# Designing a minibinder for the integrin beta-2 peptide and filamin-A IG21

The target is the C-terminal peptide of human integrin beta-2 joined to the IG21 domain of human filamin-A.

Target sequence: GSSHHHHHHSSGLVPRGSHPLFKSATTTVMNGASGSGASGSGGAHKVRAGGPGLERAEAGVPAEFSIWTREAGAGGLAIAVEGPSKAEISFEDRKDGSCGVAYVVQEPGDYEVSVKFNEEHIPDSPFVVPVASPS

Starting binder sequence: GSLIVEKDKESGIYMVNIDGPGLPSLLINSKDEDQVIRISKNAMLENGYVLDEEQLSMAERRLRRELARL

Predicted complex (target, then binder):
Amino acid sequence: GSSHHHHHHSSGLVPRGSHPLFKSATTTVMNGASGSGASGSGGAHKVRAGGPGLERAEAGVPAEFSIWTREAGAGGLAIAVEGPSKAEISFEDRKDGSCGVAYVVQEPGDYEVSVKFNEEHIPDSPFVVPVASPS
Amino acid sequence: GSLIVEKDKESGIYMVNIDGPGLPSLLINSKDEDQVIRISKNAMLENGYVLDEEQLSMAERRLRRELARL
Repeated sequence: GSSHHHHHHSSGLVPRGSHPLFKSATTTVMNGASGSGASGSGGAHKVRAGGPGLERAEAGVPAEFSIWTREAGAGGLAIAVEGPSKAEISFEDRKDGSCGVAYVVQEPGDYEVSVKFNEEHIPDSPFVVPVASPS
Repeated sequence: GSLIVEKDKESGIYMVNIDGPGLPSLLINSKDEDQVIRISKNAMLENGYVLDEEQLSMAERRLRRELARL
């Protein structure tokens, strides 16, 4: 993948840019062979997500996870973070066909991270994520 | 609340951030403008905030206006 800032890395740092949700991306990872952008026909059951940010996080520290859409075909992704504070969410396409997600919340508490593909929850979504106070 | 809408000129992908009282922080990544609008509207409805039809229509018109400026 690529971005307008060429600083796309999955190091767990705070998202870059003046628009934390902003990312320049090549769309090939989400295009199916049909060329349809968002058919709404499903595929969510073939999408997987995993990584430390779906298990636990620390307030003020970027939480990271990955999404694999390779087998699901064309479709749009939606990531939602709900909890006691707002999240800054960033997104990157990777060369291996996965998508990287990082989010930062500022308050400890229980959060839910939802990942939907073509408007349907992927397996195990919503993920319940306890966020600890900074150590 | 705020609504930030961007479109990547190279890929045509919309990236939308919706932030407001009672709403989850939401990132949408899709080439389909109608899907972006539908997801955004459903988020406002699903979070228990009751909007009358006038308010919901106004929110949709604002979103469509922002998307059209891209």

Every structure here, and every verdict on whether binding rises, falls or holds, is computed rather than measured.

## The binder's second strand and loops

What happens when the binder takes N17→D and N47→G together? N17, in its second strand, has no lasting target contact, while N47, in its first helix, only grazes target E82.

The modelled interface is essentially unchanged, so the starting design remains the parent sequence, on which the next substitution is made. Neither new residue engages the target steadily, which probably explains the indifference.

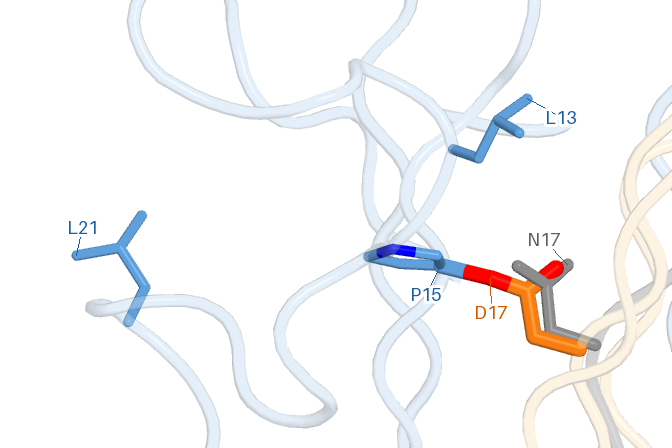
Binder N17→D near target L13, P15 and L21, with the old side chain gray, the new one orange and target residues blue. Here and below, any dashes link polar atoms that lie close in one sampled model; the text counts only contacts that most of the models share.

How does the design fare with S11→Y, at a loop serine that brushes target T26?

It fares about the same, and the substitution is dropped. The binder shifts, but Y11 finds no steady partner, so its ring seems to add no useful contact surface.

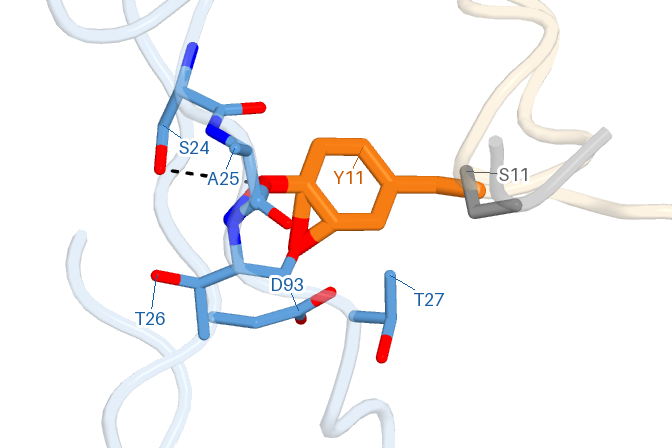
Binder S11→Y beside target S24, A25, T26, T27 and D93.

What follows from L23→T, where the binder's loop leucine makes a backbone hydrogen bond to target K86?

The modelled interface improves, and this design becomes the parent sequence. In a shifted pose, T23 rests against target E82 and K86. A small polar side chain may suit these charged neighbours in this pose, though the gain could also come from the shift itself.

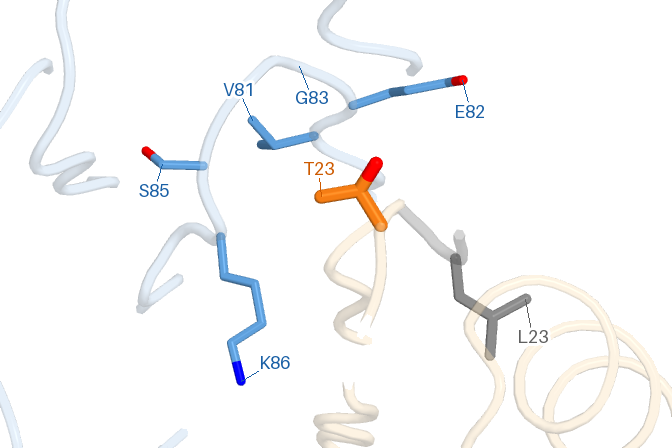
Binder L23→T with target V81, E82, G83, S85 and K86.

## In and around the third strand

What does S25→T do in the binder's third strand? S25 pairs its backbone with target V81, lies against target A87 and hydrogen-bonds to that alanine's backbone.

The modelled interface deteriorates sharply, and serine stays. The binder docks differently, with T25 pairing to the backbone of target L21 and K23 and touching F22, all in the integrin peptide. Threonine keeps a hydroxyl, so its extra methyl group may be what the original site cannot accommodate.

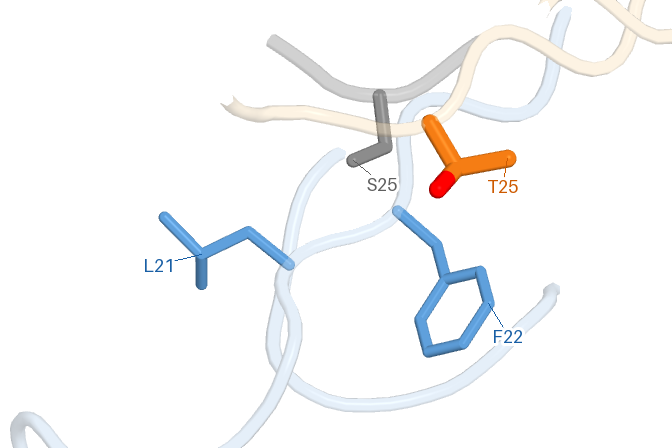
Binder S25→T by target L21 and F22, with the old binder laid onto the new pose.

In the parent sequence, second-strand N17 lightly touches target I89. What is the effect of N17→F?

A large deterioration follows, and the substitution is discarded. The binder can no longer be placed reliably. Aspartate was tolerated here in an earlier pair of substitutions, so the ring's bulk or hydrophobicity may be responsible, but the contacts do not settle it.

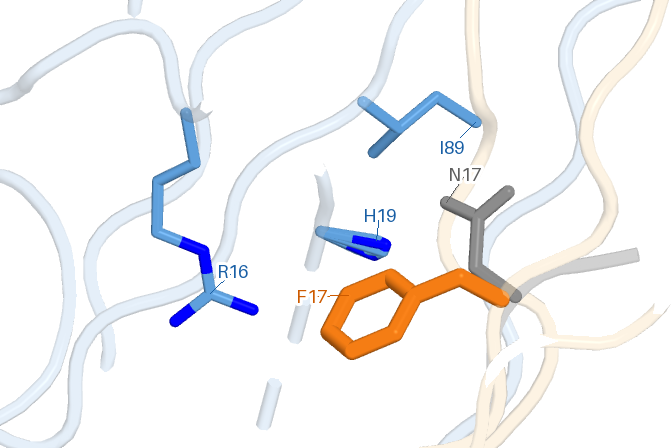
Binder N17→F, laid onto the parent's pose, near target R16, H19 and I89.

What comes of S25→Y, which replaces the serine bonded to target V81 and A87 with an aromatic residue?

The modelled interface deteriorates severely, leaving the parent sequence in place. No dependable pose emerges. As with threonine, keeping a hydroxyl is not enough, and tyrosine probably holds it too far out to reach the backbone of target A87.

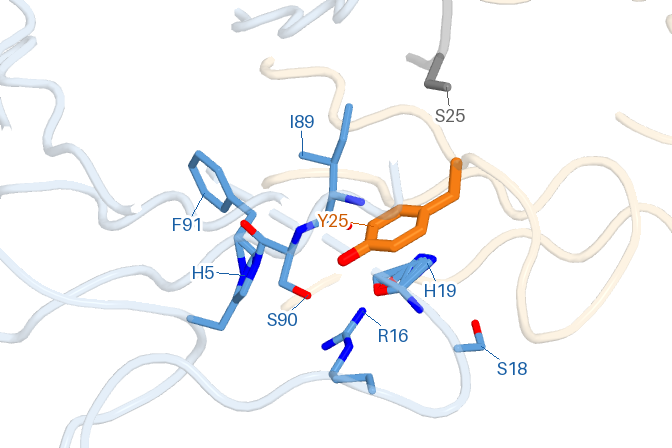
Binder S25→Y on the parent's pose, with target residues including H19, I89, S90 and F91.

Binder I28, also in the third strand, makes only glancing contact with target L77 and A78. How does I28→Y turn out?

This design deteriorates greatly and is set aside. Its position on the target is uncertain. The isoleucine's sparse contacts do not explain such a loss; it may instead support the binder's own fold.

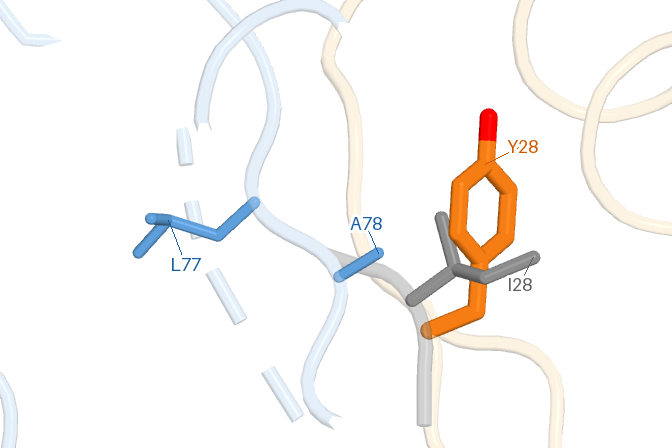
Binder I28→Y on the parent's pose, next to target L77 and A78.

What about S25→F, again at the serine that meets target V81 and A87?

The modelled interface deteriorates, though less than with threonine or tyrosine, and S25 is retained. The binder adopts another pose, in which F25 pairs its backbone with target L21. Every replacement tried here is larger than serine and fails to keep the original pairing, suggesting a tight space.

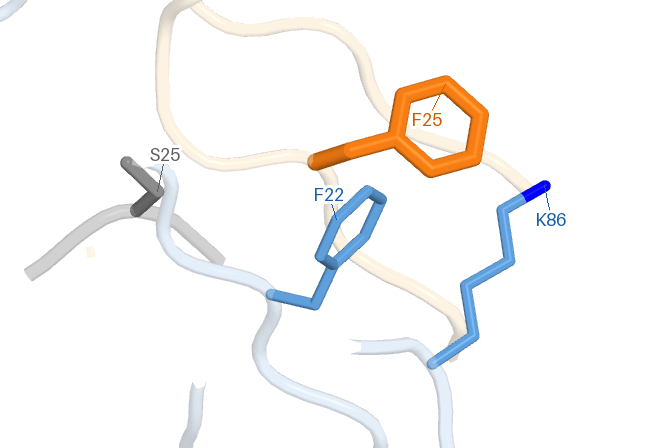
Binder S25→F with target F22 and K86, the old binder overlaid on the new pose.

How does the interface respond to G22→A, at a binder loop glycine that just reaches target K86?

It deteriorates markedly in the model, so glycine is kept. The prediction yields no trustworthy placement. Glycine permits backbone angles that alanine disfavors, and the loop may need them to lead into the third strand.

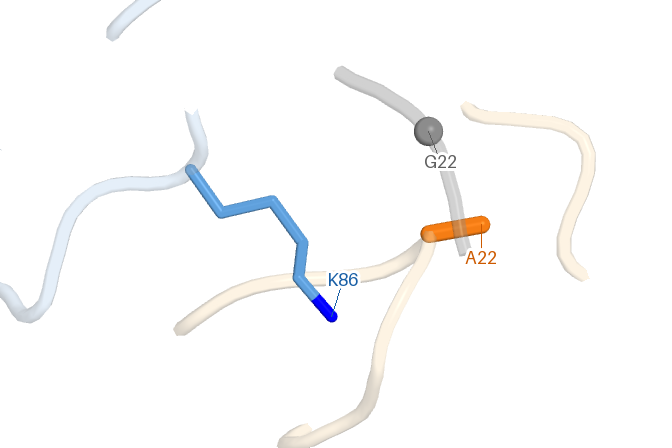
Binder G22→A on the parent's pose, near target K86.

Third-strand L27 pairs its backbone with target I79 and nestles against target I89, S90 and F91. What does the isomer swap L27→I bring?

It brings a steep deterioration of the modelled interface and is not carried forward. With no reliable pose, new contacts cannot be assigned. Isoleucine is similarly hydrophobic but branches closer to the backbone, so shape probably matters at this site.

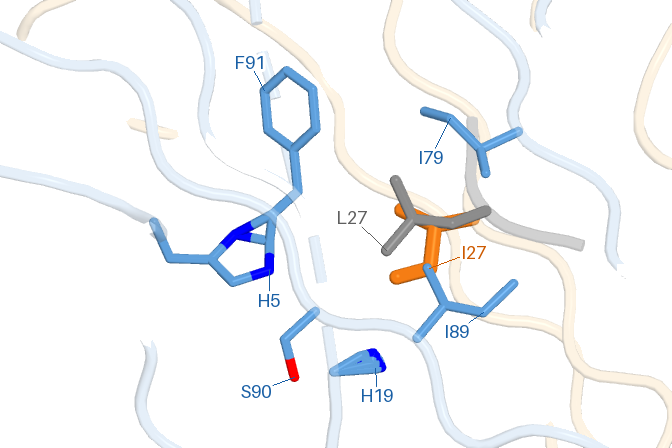
Binder L27→I on the parent's pose, among target residues including I79, I89, S90 and F91.

## The third strand and the first helix

What happens with N29→L? This third-strand asparagine pairs its backbone with target L77 and leans on target F91.

The modelled interface improves greatly, making this design the new parent sequence. L29 keeps the backbone pairing and lies against target M30, L77 and F91, a hydrophobic patch that probably suits leucine better than a polar amide. As the pose shifts, binder K31 meets target N31, and binder N42 touches and hydrogen-bonds to target E119. Binder T23 loses its contacts with target E82 and K86.

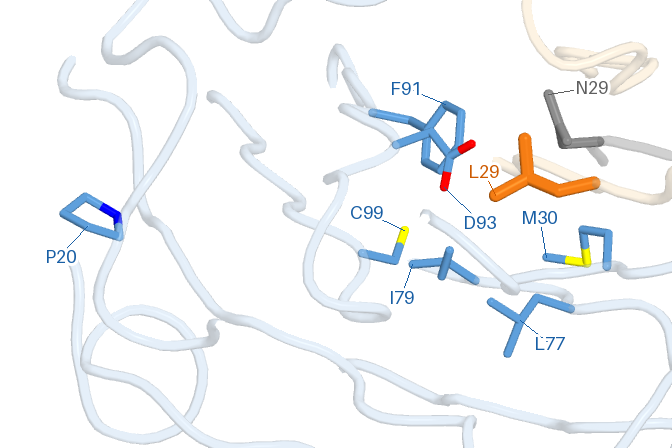
Binder N29→L among target residues including M30, L77, I79 and F91.

What results from combining L29→Q with I39→T? Binder L29 contacts target M30, L77 and F91, while I39, in the first helix, sits against target G76 and E119.

The modelled interface deteriorates, and neither substitution is kept. Q29 still pairs with target L77 and touches L77 and F91, while T39 hydrogen-bonds to target E119. In the shifted pose, binder L27 gains contact with target F91 and binder Q35 with target G76, but binder K31 leaves target M30 and N31. Lost hydrophobic surface is a plausible cause, though neither substitution can be blamed alone.

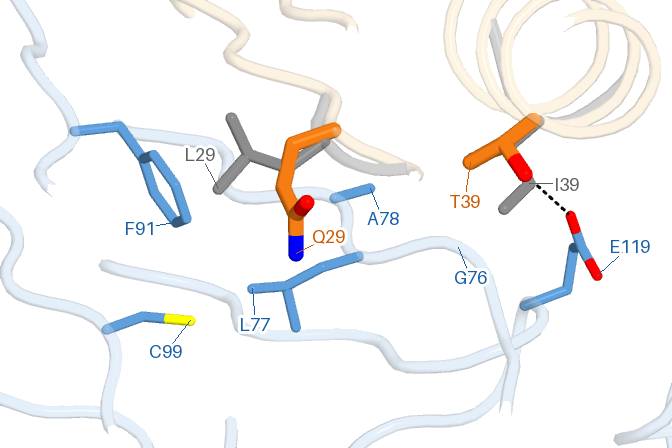
Binder L29→Q and I39→T near target G76, L77, F91 and E119, the old binder overlaid on the new pose.

Third-strand L26 rests on target A80. Where does L26→V leave the design?

The modelled interface holds level, and the parent sequence keeps leucine. V26 still reaches target A80, so the shorter side chain seems sufficient. The pose shifts and binder K31 parts from target M30 and N31, suggesting that those contacts matter little.

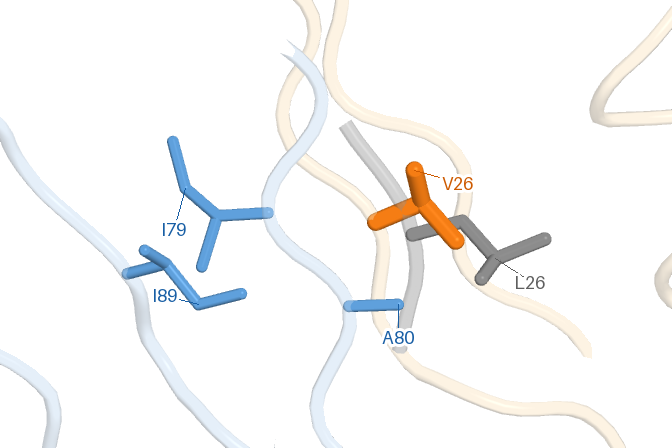
Binder L26→V beside target I79, A80 and I89.

## Across the loop, strand and helix

What do the loop substitutions P21→K and T23→L do together? Binder P21 skims target K86, and T23 now has no steady target partner.

Together they improve the modelled interface, and both enter the parent sequence. Neither K21 nor the restored L23 holds a lasting contact. The pose shifts, binder G20 loses its backbone hydrogen bond to target K86, and binder K31 leaves target N31. These contacts do not explain the gain, which might reflect loop shape and cannot be credited to either substitution alone. Threonine's earlier advantage may have depended on its surroundings.

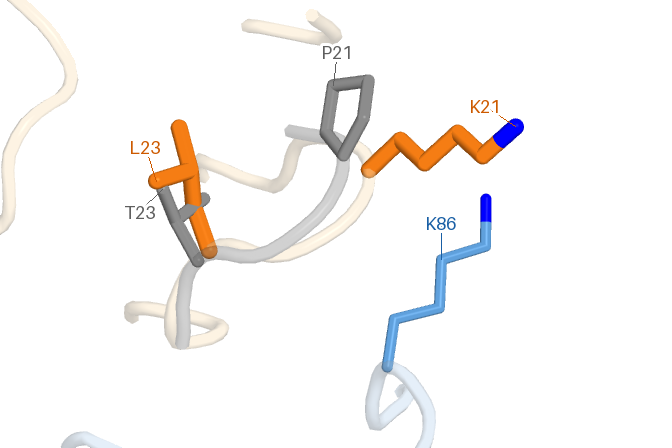
Binder P21→K and T23→L with target K86.

How does L29→M compare with a leucine that pairs with target L77 and presses against L77 and F91?

The modelled interface neither improves nor deteriorates appreciably, so L29 stays. With a shift in pose, M29 preserves those contacts and also reaches target I79. Methionine appears to supply comparable hydrophobic surface, with no evident benefit from its reach.

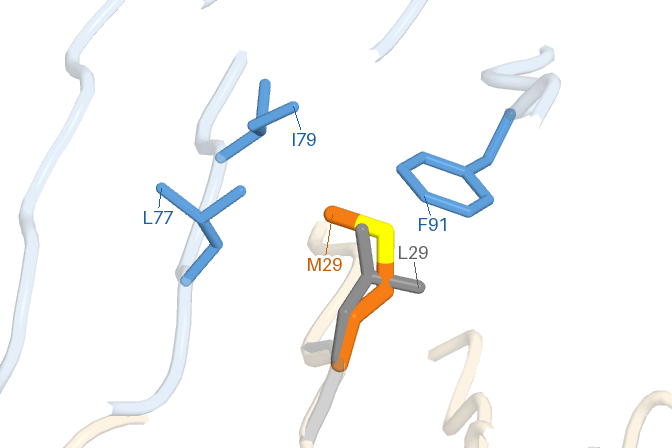
Binder L29→M by target L77, I79 and F91, the old binder laid onto the new pose.

Binder R38, in the first helix, forms a salt bridge with target E119. What is the consequence of R38→Q?

There is little change in the modelled interface's quality, and the parent sequence stands. The binder shifts, and Q38 has no persistent target contact. The salt bridge therefore seems dispensable, perhaps because water competes for the charged groups.

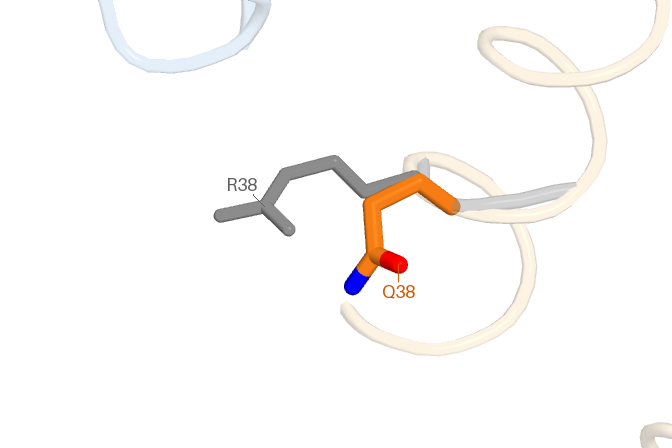
Binder R38→Q, the old binder overlaid on the new pose, with no target residue close enough to draw.

And L29→V, which shortens the side chain lying against target L77 and F91?

The design comes out about even, and leucine is retained. In a shifted pose, V29 keeps the backbone pairing with target L77 and the contact with target F91, but no longer packs against L77. The similar results for leucine, methionine and valine suggest that hydrophobic character matters more here than exact shape.

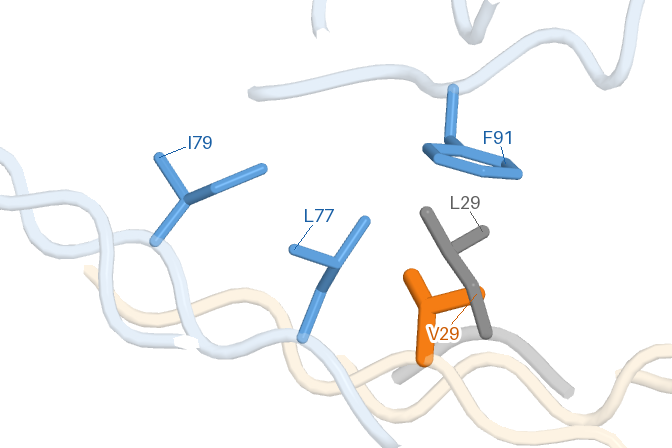
Binder L29→V facing target L77, I79 and F91.

What does P24→V do to the binder loop, where proline lies against target E82?

The modelled interface deteriorates, and proline remains. V24 still touches target E82, and the shifted pose even adds a backbone hydrogen bond between binder L23 and target G83. The contacts do not account for the loss; proline's rigidity may help position the adjoining strand.

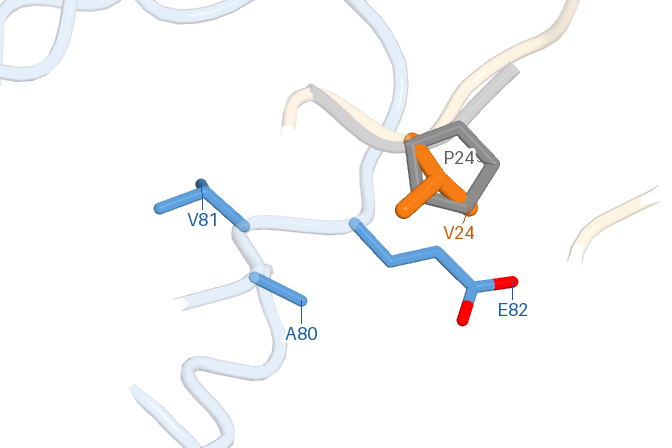
Binder P24→V near target A80, V81 and E82, the old binder laid onto the new pose.

What follows from I28→P, at the third-strand isoleucine that brushes target L77 and A78?

The modelled interface deteriorates drastically, and the substitution is rejected. No convincing pose is found. Proline lacks a backbone amide hydrogen and fits strands poorly, but since tyrosine also fares badly here, losing isoleucine's support of the fold may be a shared cause.

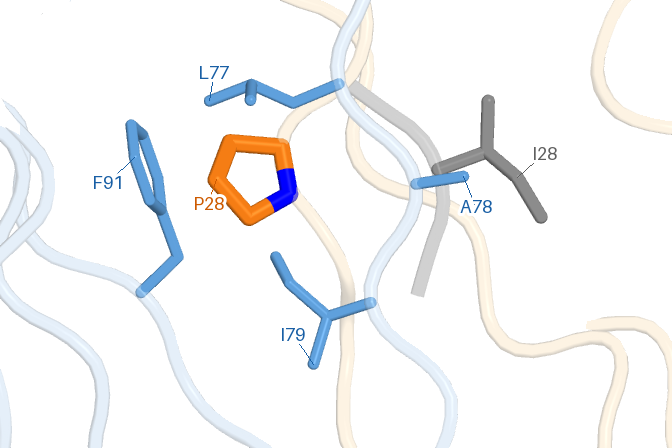
Binder I28→P on the parent's pose, with target L77, A78, I79 and F91.

## The whole interface

The best design is the one produced by P21→K with T23→L. Because position 23 returns to leucine, it differs from the start only by P21→K and N29→L. Its modelled interface is greatly improved and confidently predicted.

Final binder sequence: GSLIVEKDKESGIYMVNIDGKGLPSLLILSKDEDQVIRISKNAMLENGYVLDEEQLSMAERRLRRELARL

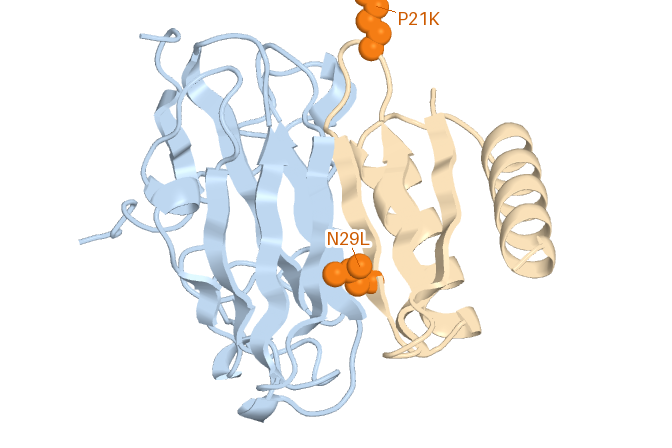
The final complex, with the target pale blue, the binder pale orange and the side chains that differ from the start as orange spheres.

The predictions favor a binder that lays a strand alongside a strand of the filamin domain, with binder S25, L27 and L29 pairing their backbones with target V81, I79 and L77, respectively. Position 25 does best with the small serine that bonds to target A87, and position 27 prefers leucine to isoleucine. Position 29 favors a hydrophobic side chain against target F91, whether leucine, methionine or valine. Position 26 accepts leucine or valine over target A80.

The binder's first helix supplies further contacts: Q35 with target G75, G76 and N118, I39 with target G76 and E119, N42 with target E119, and E46 with target K116. Their individual worth is not isolated, while the salt bridge from binder R38 appears optional. Binder I13, in the second strand, also touches target F91.

The predictions favor keeping binder G22, P24 and I28, whose roles may be structural. They disfavor larger residues at binder position 25, phenylalanine at 17, and polar replacements at 29 and 39 together.